Scientist: The target is UPF0235 protein KA112_00265, a bacterial protein, and the binder is a small designed protein.
Target sequence: MMLLIVHLTPKASANKIEGWTLNAEGQKVLRVRVTAVPENGKANEALIKLLSKTFHLAKSKIVLIRGETSRIKHFKVDADLTKIIQTTLKE
Starting binder, the first parent sequence: HHEENLSPEERAERERRYKLLMEFIMANPIPVFPMIRIYARNYRRLKREGVSEEEIRRALMEQKFEGFDDPEFKEDLIDLVMKVMREMEQ

Folding the sequences together gives this model.
Amino acid sequence: MMLLIVHLTPKASANKIEGWTLNAEGQKVLRVRVTAVPENGKANEALIKLLSKTFHLAKSKIVLIRGETSRIKHFKVDADLTKIIQTTLKE
Amino acid sequence: HHEENLSPEERAERERRYKLLMEFIMANPIPVFPMIRIYARNYRRLKREGVSEEEIRRALMEQKFEGFDDPEFKEDLIDLVMKVMREMEQ
Repeated sequence: MMLLIVHLTPKASANKIEGWTLNAEGQKVLRVRVTAVPENGKANEALIKLLSKTFHLAKSKIVLIRGETSRIKHFKVDADLTKIIQTTLKE
Repeated sequence: HHEENLSPEERAERERRYKLLMEFIMANPIPVFPMIRIYARNYRRLKREGVSEEEIRRALMEQKFEGFDDPEFKEDLIDLVMKVMREMEQ
């Protein structure tokens, strides 16, 4: 189980994972852009979908725990390397 | 199960290496996922040719991936891929 901190930019020109940076507290933050609008959880849904695809994790393993309406989001991620590799090798 | 016989120190070291492997894969998914696919493809080919598991492991270790050739990382990734491939064959 790991913590994933995301800086989300909604209404962007493309869905993209831009890379890792450090915040002022020295924590790793993943910078992500999505085309979806921020309203009605649409950007959050797009973000979870992109994270799931990028890291080969089921969406149910990526749980938003802080920042529902903030650009800074904290996820609890239940990552299992065996499952990630199985998913990778399926497609 | 076989992990019951590990000393506390051995268990802690295995957990540390697993965590490091996880962090590395999560930081570098784009280059690492193709490496996983290449290892699995080569495992499958060599297995069909009758090559022993130990010889397969050695062959996979010889495969070079620029920027990703740290022996400790490669050993751990290869061991995990081979374990998954064995389980998928069962």
Structures and outcomes here are all computed, not measured: each effect on binding is inferred from how a structure prediction model scored the interface. In the first trial, three edits go in together: L to R at position 21 and A to I at position 27, both in helix 1, and I to L at position 36 in helix 2. What happens?

Colleague: Together they are predicted to weaken binding by a large margin, so the parent sequence stays. In the parent, L21 rests against the target's L81, A27 sits just at the edge of the target's W20, and I36 covers the target's I85, T88 and L89. The model can't place the edited binder reliably, so its new contacts can't be read. Placing a charged arginine against a leucine is a plausible part of the problem, but this trial can't separate the three edits.

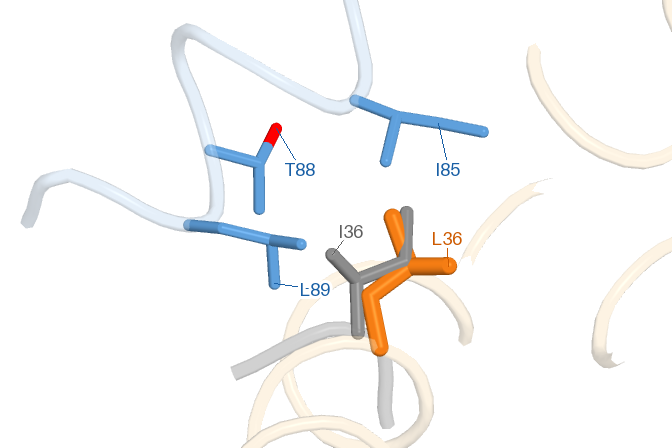
Close-up of I to L at position 36, with the old side chain gray, the new one orange and the target's I85, T88 and L89 blue. Here and below, any dashes link polar atoms that lie close in one sampled model; only those that persist from model to model count as bonds in the text.

Scientist: Next, another three: I to E at position 25 and A to G at position 27 in helix 1, with A to H at position 40 in helix 2.

Colleague: This set is expected to reduce affinity greatly, and none of it is kept. I25 had been against the target's L81, and A40 against the target's L89. Again the model finds no placement it trusts. A likely contributor is the loss of a greasy side chain at 25 in favor of a negative charge, though the blame can't be divided.

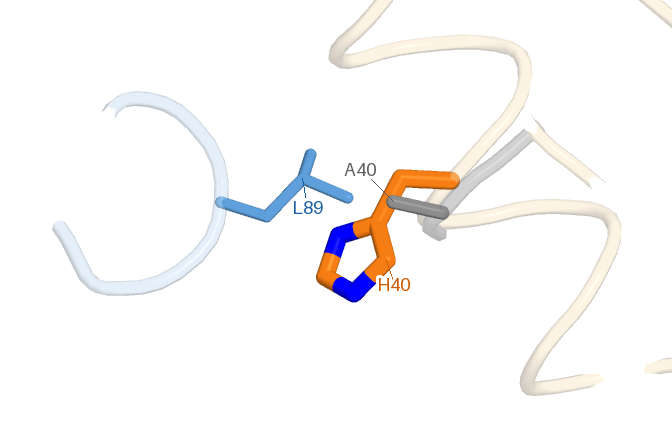
Close-up of A to H at position 40, with the target's L89.

Scientist: Position 25 alone, then: I to Y.

Colleague: It is predicted to weaken binding, clearly but not drastically, so I25 remains in the parent sequence. What's odd is that the tyrosine reaches more of the target than isoleucine did. It keeps L81, adds F55 and I84, and its side chain hydrogen-bonds to the backbone of F55. Elsewhere, the binder's Y18 gains a hydrogen bond to the target's D80 and V81 meets the target's I85, while M22 lets go of D80. These contacts don't explain the poorer result.

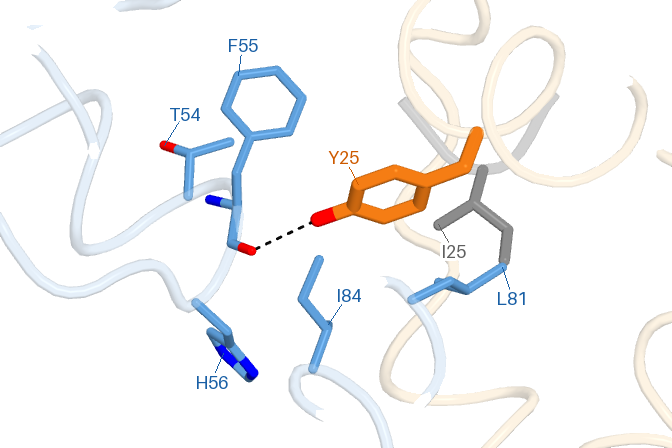
Close-up of I to Y at position 25, with the target's T54, F55, H56, L81 and I84.

Scientist: And I to T at that same position?

Colleague: That is also expected to reduce affinity, again by a plain margin, and it isn't carried forward. T25 still touches the target's L81. Y18 picks up hydrogen bonds to D80 and T82, but F33 and I36 both lose the target's T88, and M22 loses D80. Threonine is smaller and more polar than isoleucine, so it probably covers the greasy L81 less well.

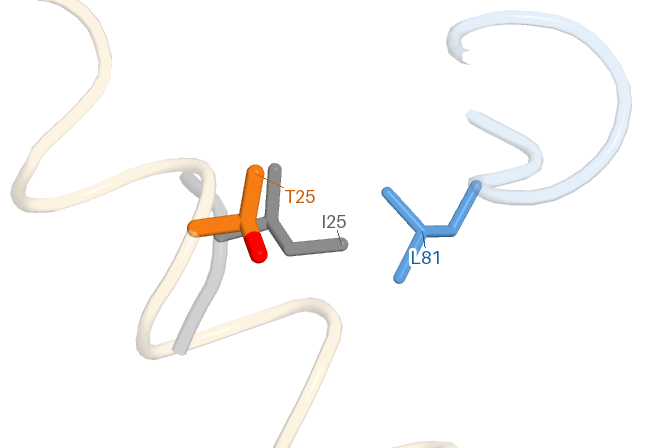
Close-up of I to T at position 25, with the target's L81.

Scientist: Back to position 21 in helix 1, with a single edit, L to F.

Colleague: Binding is predicted to weaken sharply, and L21 stays. The phenylalanine still lies against the target's L81, and the binder's A27 even gains contact with W20. The one listed loss is M22's contact with D80. Phenylalanine is bulkier and flat, so it may fit poorly in a space that suits leucine.

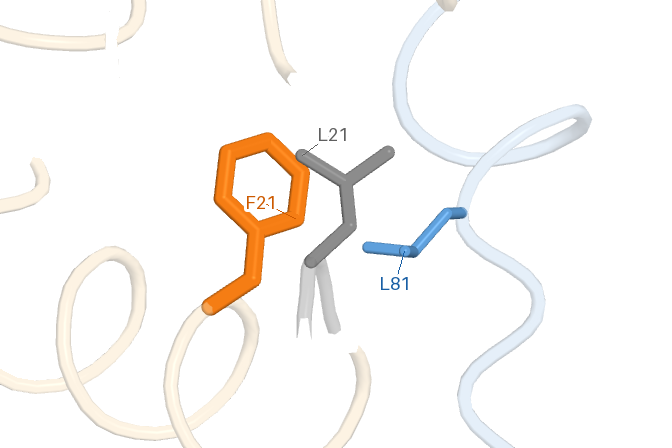
Close-up of L to F at position 21, with the target's L81.

Scientist: What about L to R at 21, this time on its own?

Colleague: On its own it is still predicted to weaken binding by a large margin, so it is dropped. R21 makes only marginal contact with the target's L81. The damage spreads to Y18, which loses both its packing on L81 and its hydrogen bond to that residue's backbone. V81 does gain the target's I85. The likely reason is that a charged side chain is a poor partner for leucine.

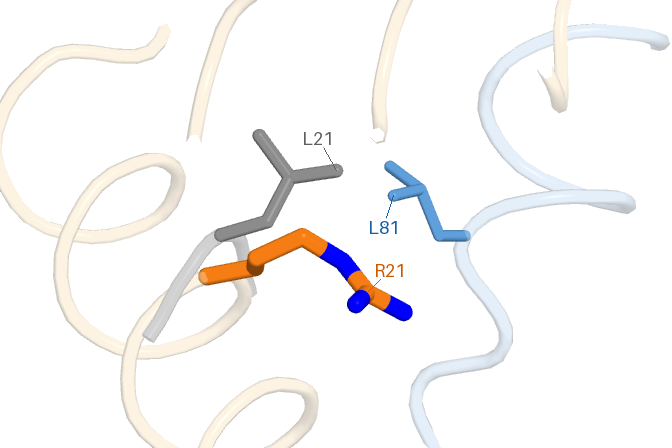
Close-up of L to R at position 21, with the target's L81.

Scientist: Now three edits at once: E to A at position 23 and I to Y at position 25 in helix 1, plus F to I at position 33 in helix 2.

Colleague: This combination is expected to enhance affinity, and all three edits enter the parent sequence. Y25 makes the same contacts it made alone, with F55, L81 and I84, including the hydrogen bond to F55's backbone. Residue 23 has no steady contact with the target before or after. At 33, phenylalanine had touched the target's F55, H56, I84 and T88, while isoleucine keeps only H56. Since I to Y at 25 was unfavorable alone, its companions matter. Perhaps the smaller I33 leaves room for Y25 beside F55 and I84, but the trial doesn't separate F to I at 33 from E to A at 23.

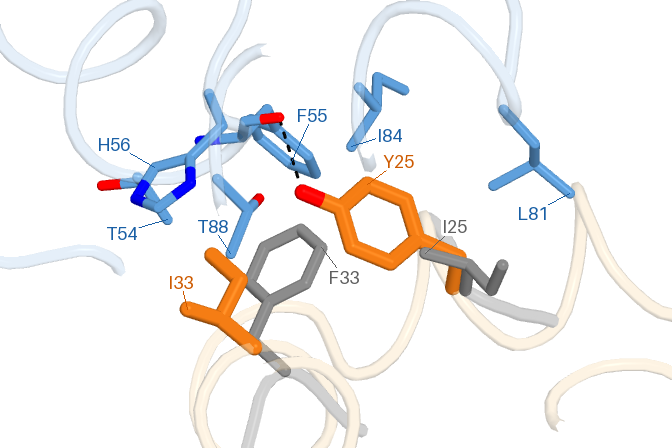
Close-up of F to I at position 33 and I to Y at position 25, with the target's T54, F55, H56, L81, I84 and T88.

Scientist: With that as the parent, consider Y to E at position 18 in helix 1, with V to I at 32 and I to N at 33 in helix 2.

Colleague: The trio is predicted to weaken binding heavily, and the parent is unchanged. Y18 had packed on the target's L81 and hydrogen-bonded to its backbone and to D80; E18 holds no steady contact. Residue 32 has none either way. N33 gains hydrogen bonds to H56 and to the backbone of T54, yet these don't rescue the design. Losing tyrosine's aromatic ring from L81 probably hurts, though the edits came as a group.

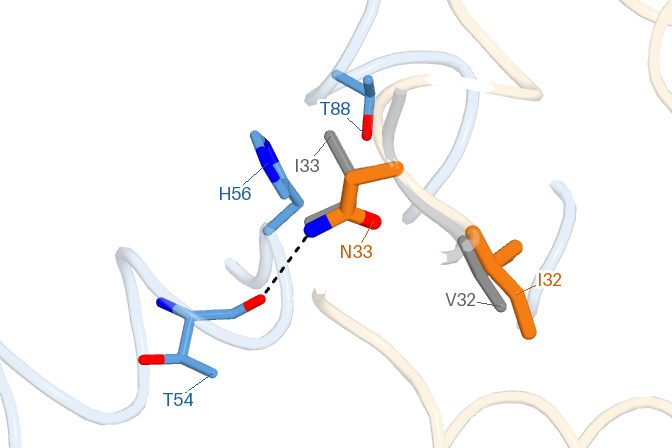
Close-up of I to N at position 33 and V to I at position 32, with the target's T54, H56 and T88.

Scientist: Position 21 again, with a subtler edit: L to I.

Colleague: Even this is expected to reduce affinity by a large margin, so leucine is retained. I21 still packs on the target's L81, and the only listed loss is V84's contact with T82. The two side chains are equally greasy and differ only in where they branch, which suggests that shape matters here as well as greasiness.

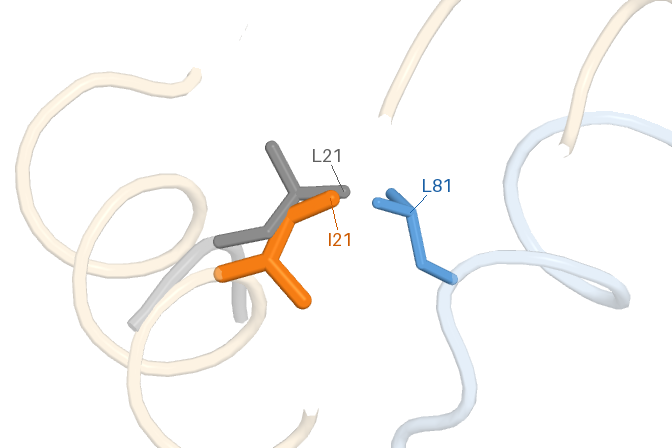
Close-up of L to I at position 21, with the target's L81.

Scientist: In helix 2, R to N at position 37?

Colleague: A large loss of binding is predicted, and R37 is kept. In the parent sequence, arginine packs on the target's T88 and forms a salt bridge with E91. N37 only grazes T88 and L89. Asparagine is shorter and uncharged, so it can't replace the salt bridge, which is the probable reason for the drop.

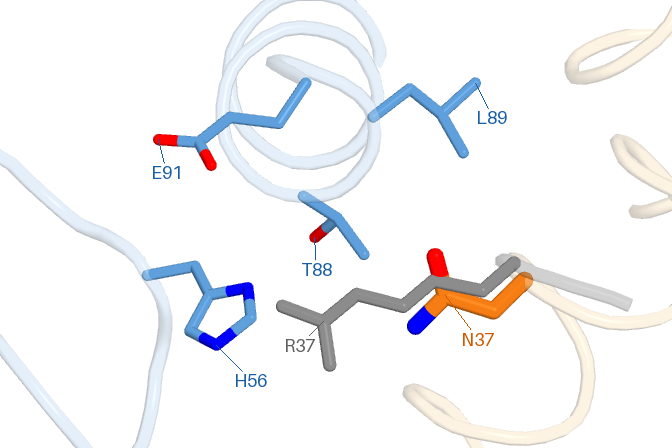
Close-up of R to N at position 37, with the target's H56, T88, L89 and E91.

Scientist: I to L at position 36 came up earlier in a group. How does it do alone?

Colleague: Alone it is predicted to weaken binding, by a plain rather than a large margin, and I36 stays. Leucine keeps the target's I85 and T88 but gives up L89. M22 also loses D80, while Y18 gains a hydrogen bond to the backbone of T82. With greasiness equal, the change of shape is the likeliest reason that L89 is lost.

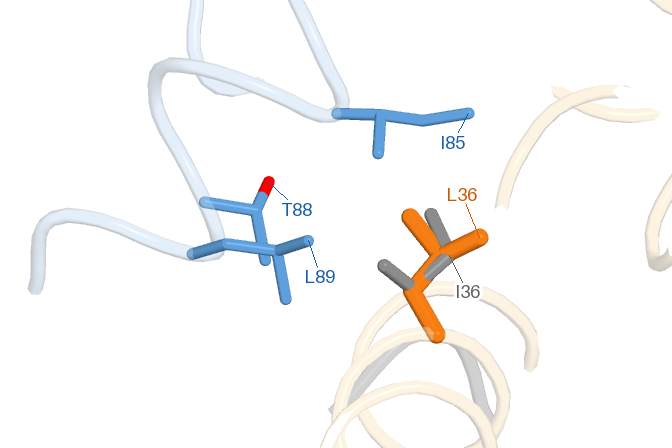
Close-up of I to L at position 36, with the target's I85, T88 and L89.

Scientist: Then P to L at position 29, in helix 2.

Colleague: It is expected to reduce affinity greatly, so the proline is kept. P29 touches the target's T54 and F55; L29 holds on to F55 only. M22's contact with D80 and V84's with T82 go too. Leucine is larger and more flexible than proline's compact ring, and may not settle as well in the same space.

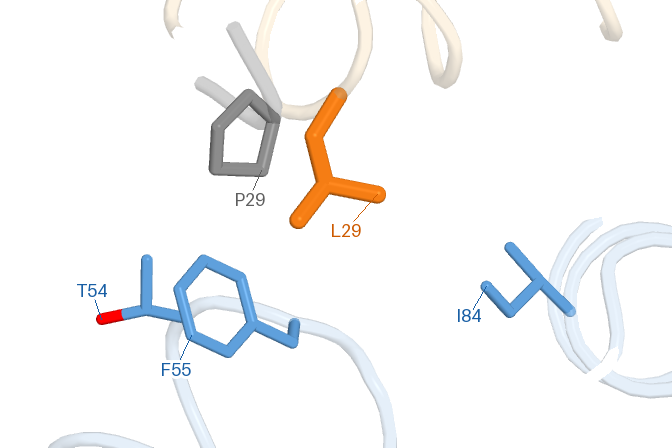
Close-up of P to L at position 29, with the target's T54, F55 and I84.

Scientist: A triple next: Y to W at position 25 in helix 1, with L to Y at 77 and V to Q at 84 in helix 4.

Colleague: Together they are predicted to weaken binding by a wide margin, and none is adopted. Y25 had its contacts with F55, L81 and I84, and V84 packed on the target's T82 and I85; residue 77 had no steady contact. The edited binder has no trustworthy placement. Polar glutamine looks like a poor match for I85, but no single edit can be held responsible.

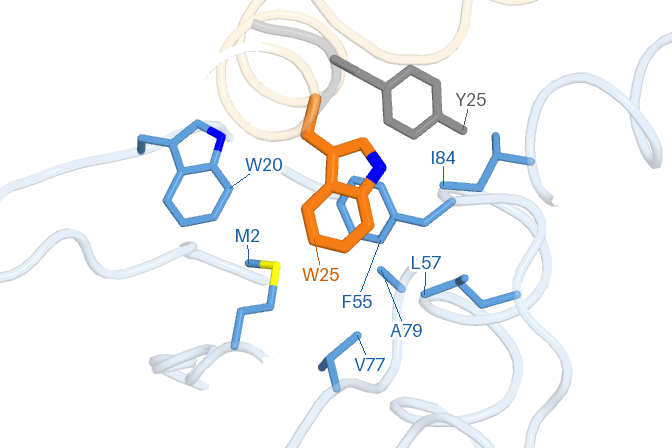
Close-up of Y to W at position 25, with the target's M2, W20, F55, L57, V77, A79 and I84.

Scientist: Position 29 once more, P to A this time.

Colleague: This too is expected to cut affinity severely, and P29 remains. The model can't settle on a placement, so the fate of the contacts with T54 and F55 is unknown. Alanine is smaller and less rigid than proline. Since larger leucine also fared badly, proline's particular shape and stiffness may be what counts.

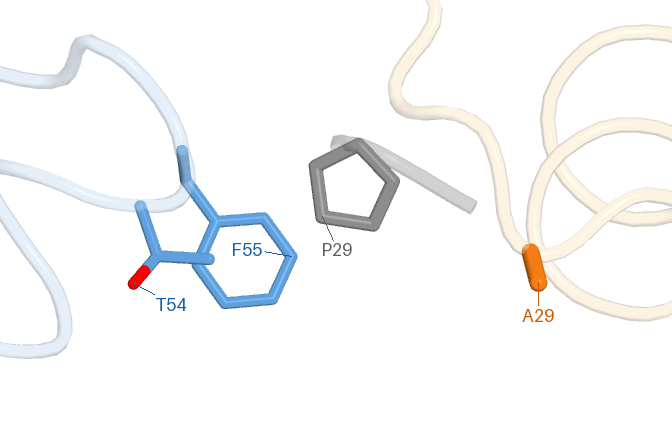
Close-up of P to A at position 29, the variant laid onto the earlier design's pose, with the target's T54 and F55.

Scientist: L to F at position 21 was tried in the original parent. What does it do in the current one?

Colleague: Much the same: binding is predicted to weaken sharply, and L21 stays. F21 again lies on the target's L81. Y18 swaps its hydrogen bonds to D80 and to the backbone of L81 for one to the backbone of A79, and M22 loses D80. Phenylalanine's extra bulk probably disturbs its neighbors.

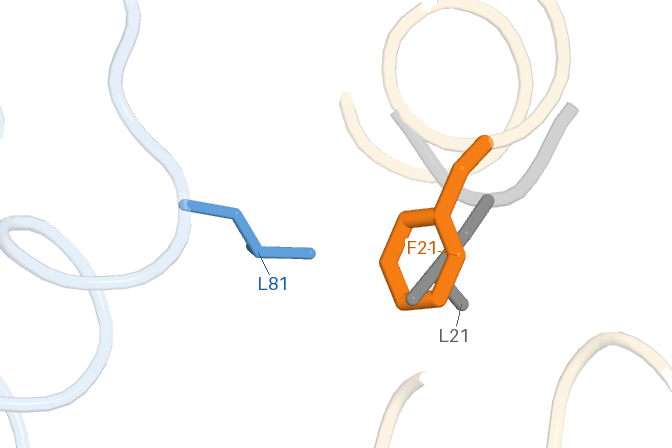
Close-up of L to F at position 21, with the target's L81.

Scientist: Another group: I to Y at position 33 in helix 2, with L to R at 77 and L to F at 80 in helix 4.

Colleague: The group is expected to reduce affinity by a large margin and is set aside. I33 had touched the target's H56, and L80 the target's L81 and I85, while L77 had no steady contact. No reliable placement emerges. Two of the edits add bulk at the interface, which may be too much to fit, but their separate effects are unknown.

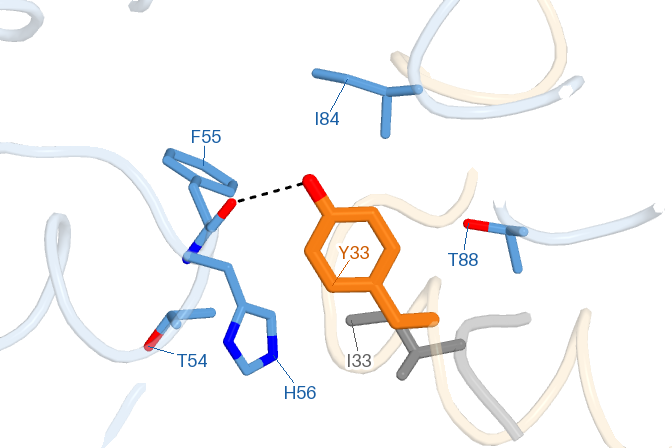
Close-up of I to Y at position 33, with the target's T54, F55, H56, I84 and T88.

Scientist: And Y to F at position 25 with M to L at 26, both in helix 1, plus L to V at 77 in helix 4?

Colleague: Binding is again predicted to weaken by a large margin, so the parent holds. Y25 contributes its packing and its hydrogen bond to F55's backbone. M26 packs on the target's M2 and F55, and its own backbone hydrogen-bonds to W20. The new placement isn't dependable. Phenylalanine lacks tyrosine's hydroxyl and can't make that side-chain hydrogen bond, a possible factor among three edits.

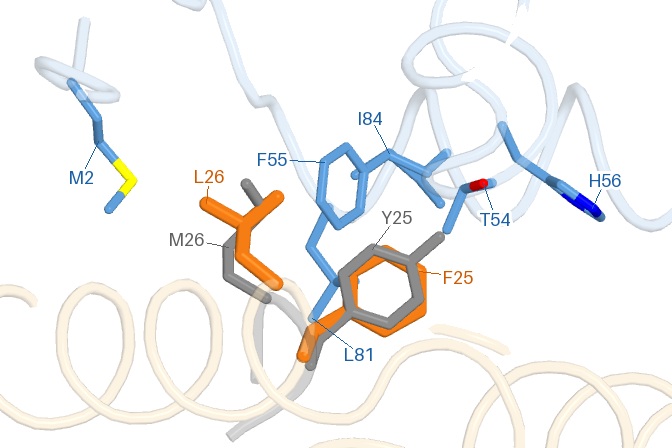
Close-up of Y to F at position 25 and M to L at position 26, with the target's M2, T54, F55, H56, L81 and I84.

Scientist: What does P to A at position 31 in helix 2 do?

Colleague: It is predicted to strengthen binding, and A31 joins the parent sequence. Neither side chain has steady contact with the target, and the only listed change is a loss: Y18's hydrogen bond to D80. The contacts therefore don't account for the gain. Alanine suits a helix better than proline does, so the benefit may come from within the binder.

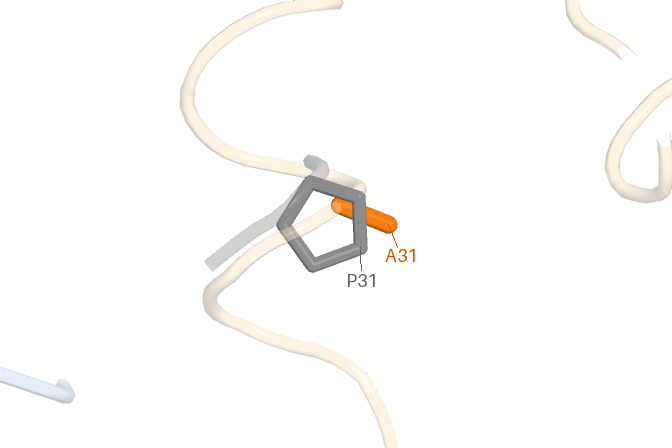
Close-up of P to A at position 31, with no target residue close enough to be drawn.

Scientist: And H to N at position 2, in the loop ahead of helix 1?

Colleague: Binding is predicted to be essentially unchanged, so H2 is kept. Neither residue has steady contact with the target, which fits an edit that hardly matters.

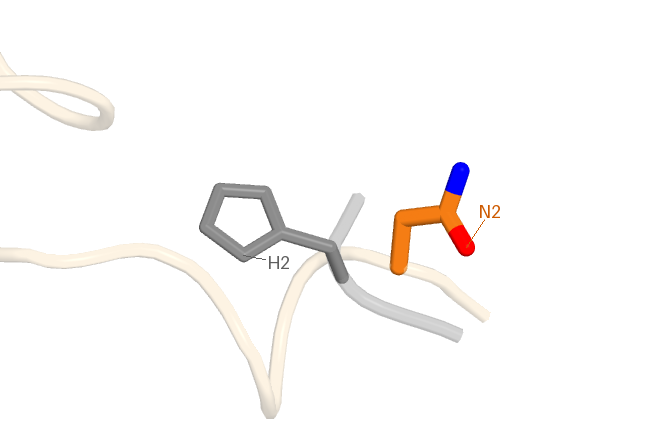
Close-up of H to N at position 2, the old binder laid onto the new pose, with no target residue close enough to be drawn.

Scientist: Which design comes out on top?

Colleague: The parent sequence after P to A at 31. It differs from the start by E to A at 23, I to Y at 25, F to I at 33 and P to A at 31, and its predicted binding is far stronger than the starting design's.
Final binder: HHEENLSPEERAERERRYKLLMAFYMANPIAVIPMIRIYARNYRRLKREGVSEEEIRRALMEQKFEGFDDPEFKEDLIDLVMKVMREMEQ

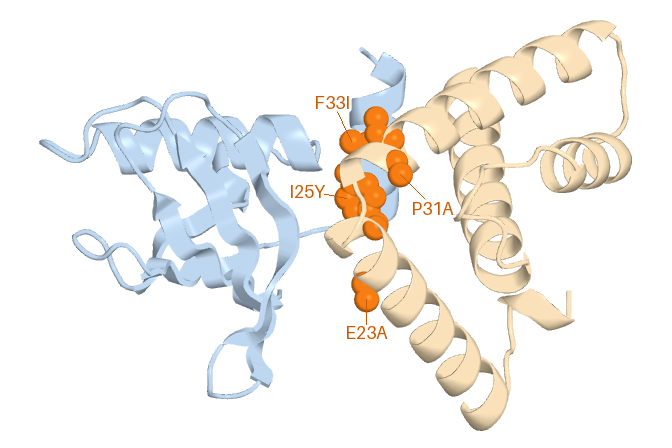
The whole final complex, with the target pale blue, the binder pale orange and the side chains that differ from the start shown as orange spheres.

Scientist: So what does this target want from a binder?

Colleague: Mostly a greasy, closely fitted surface. The predictions favor leucine at 21 against the target's L81: phenylalanine, isoleucine and arginine each fail there alone. They favor proline at 29 beside T54 and F55, and isoleucine at 36 over I85, T88 and L89. At 37 they favor a long, positively charged arginine that reaches E91.

Scientist: And position 25?

Colleague: Tyrosine, but in context. It looks unfavorable alone and favorable alongside A23 and I33, and we can't say which companion matters more. Y18 belongs against L81, though its hydrogen bond to D80 seems dispensable. M22, M26, A40, L80, V81, V84 and M88 complete the mostly greasy contact surface. Edits at 26, 40, 80 and 84 appeared only in groups that failed, so the case for those exact residues is weaker.

Scientist: What should a designer avoid?

Colleague: The predictions advise against charge at 21, and against assuming that one greasy side chain can stand in for another at 21 or 36. They also caution against judging an edit by the contacts it gains, since several edits gained some and still looked worse. Positions away from the target deserve a look too: 31 helped without touching it, while 2 made no difference.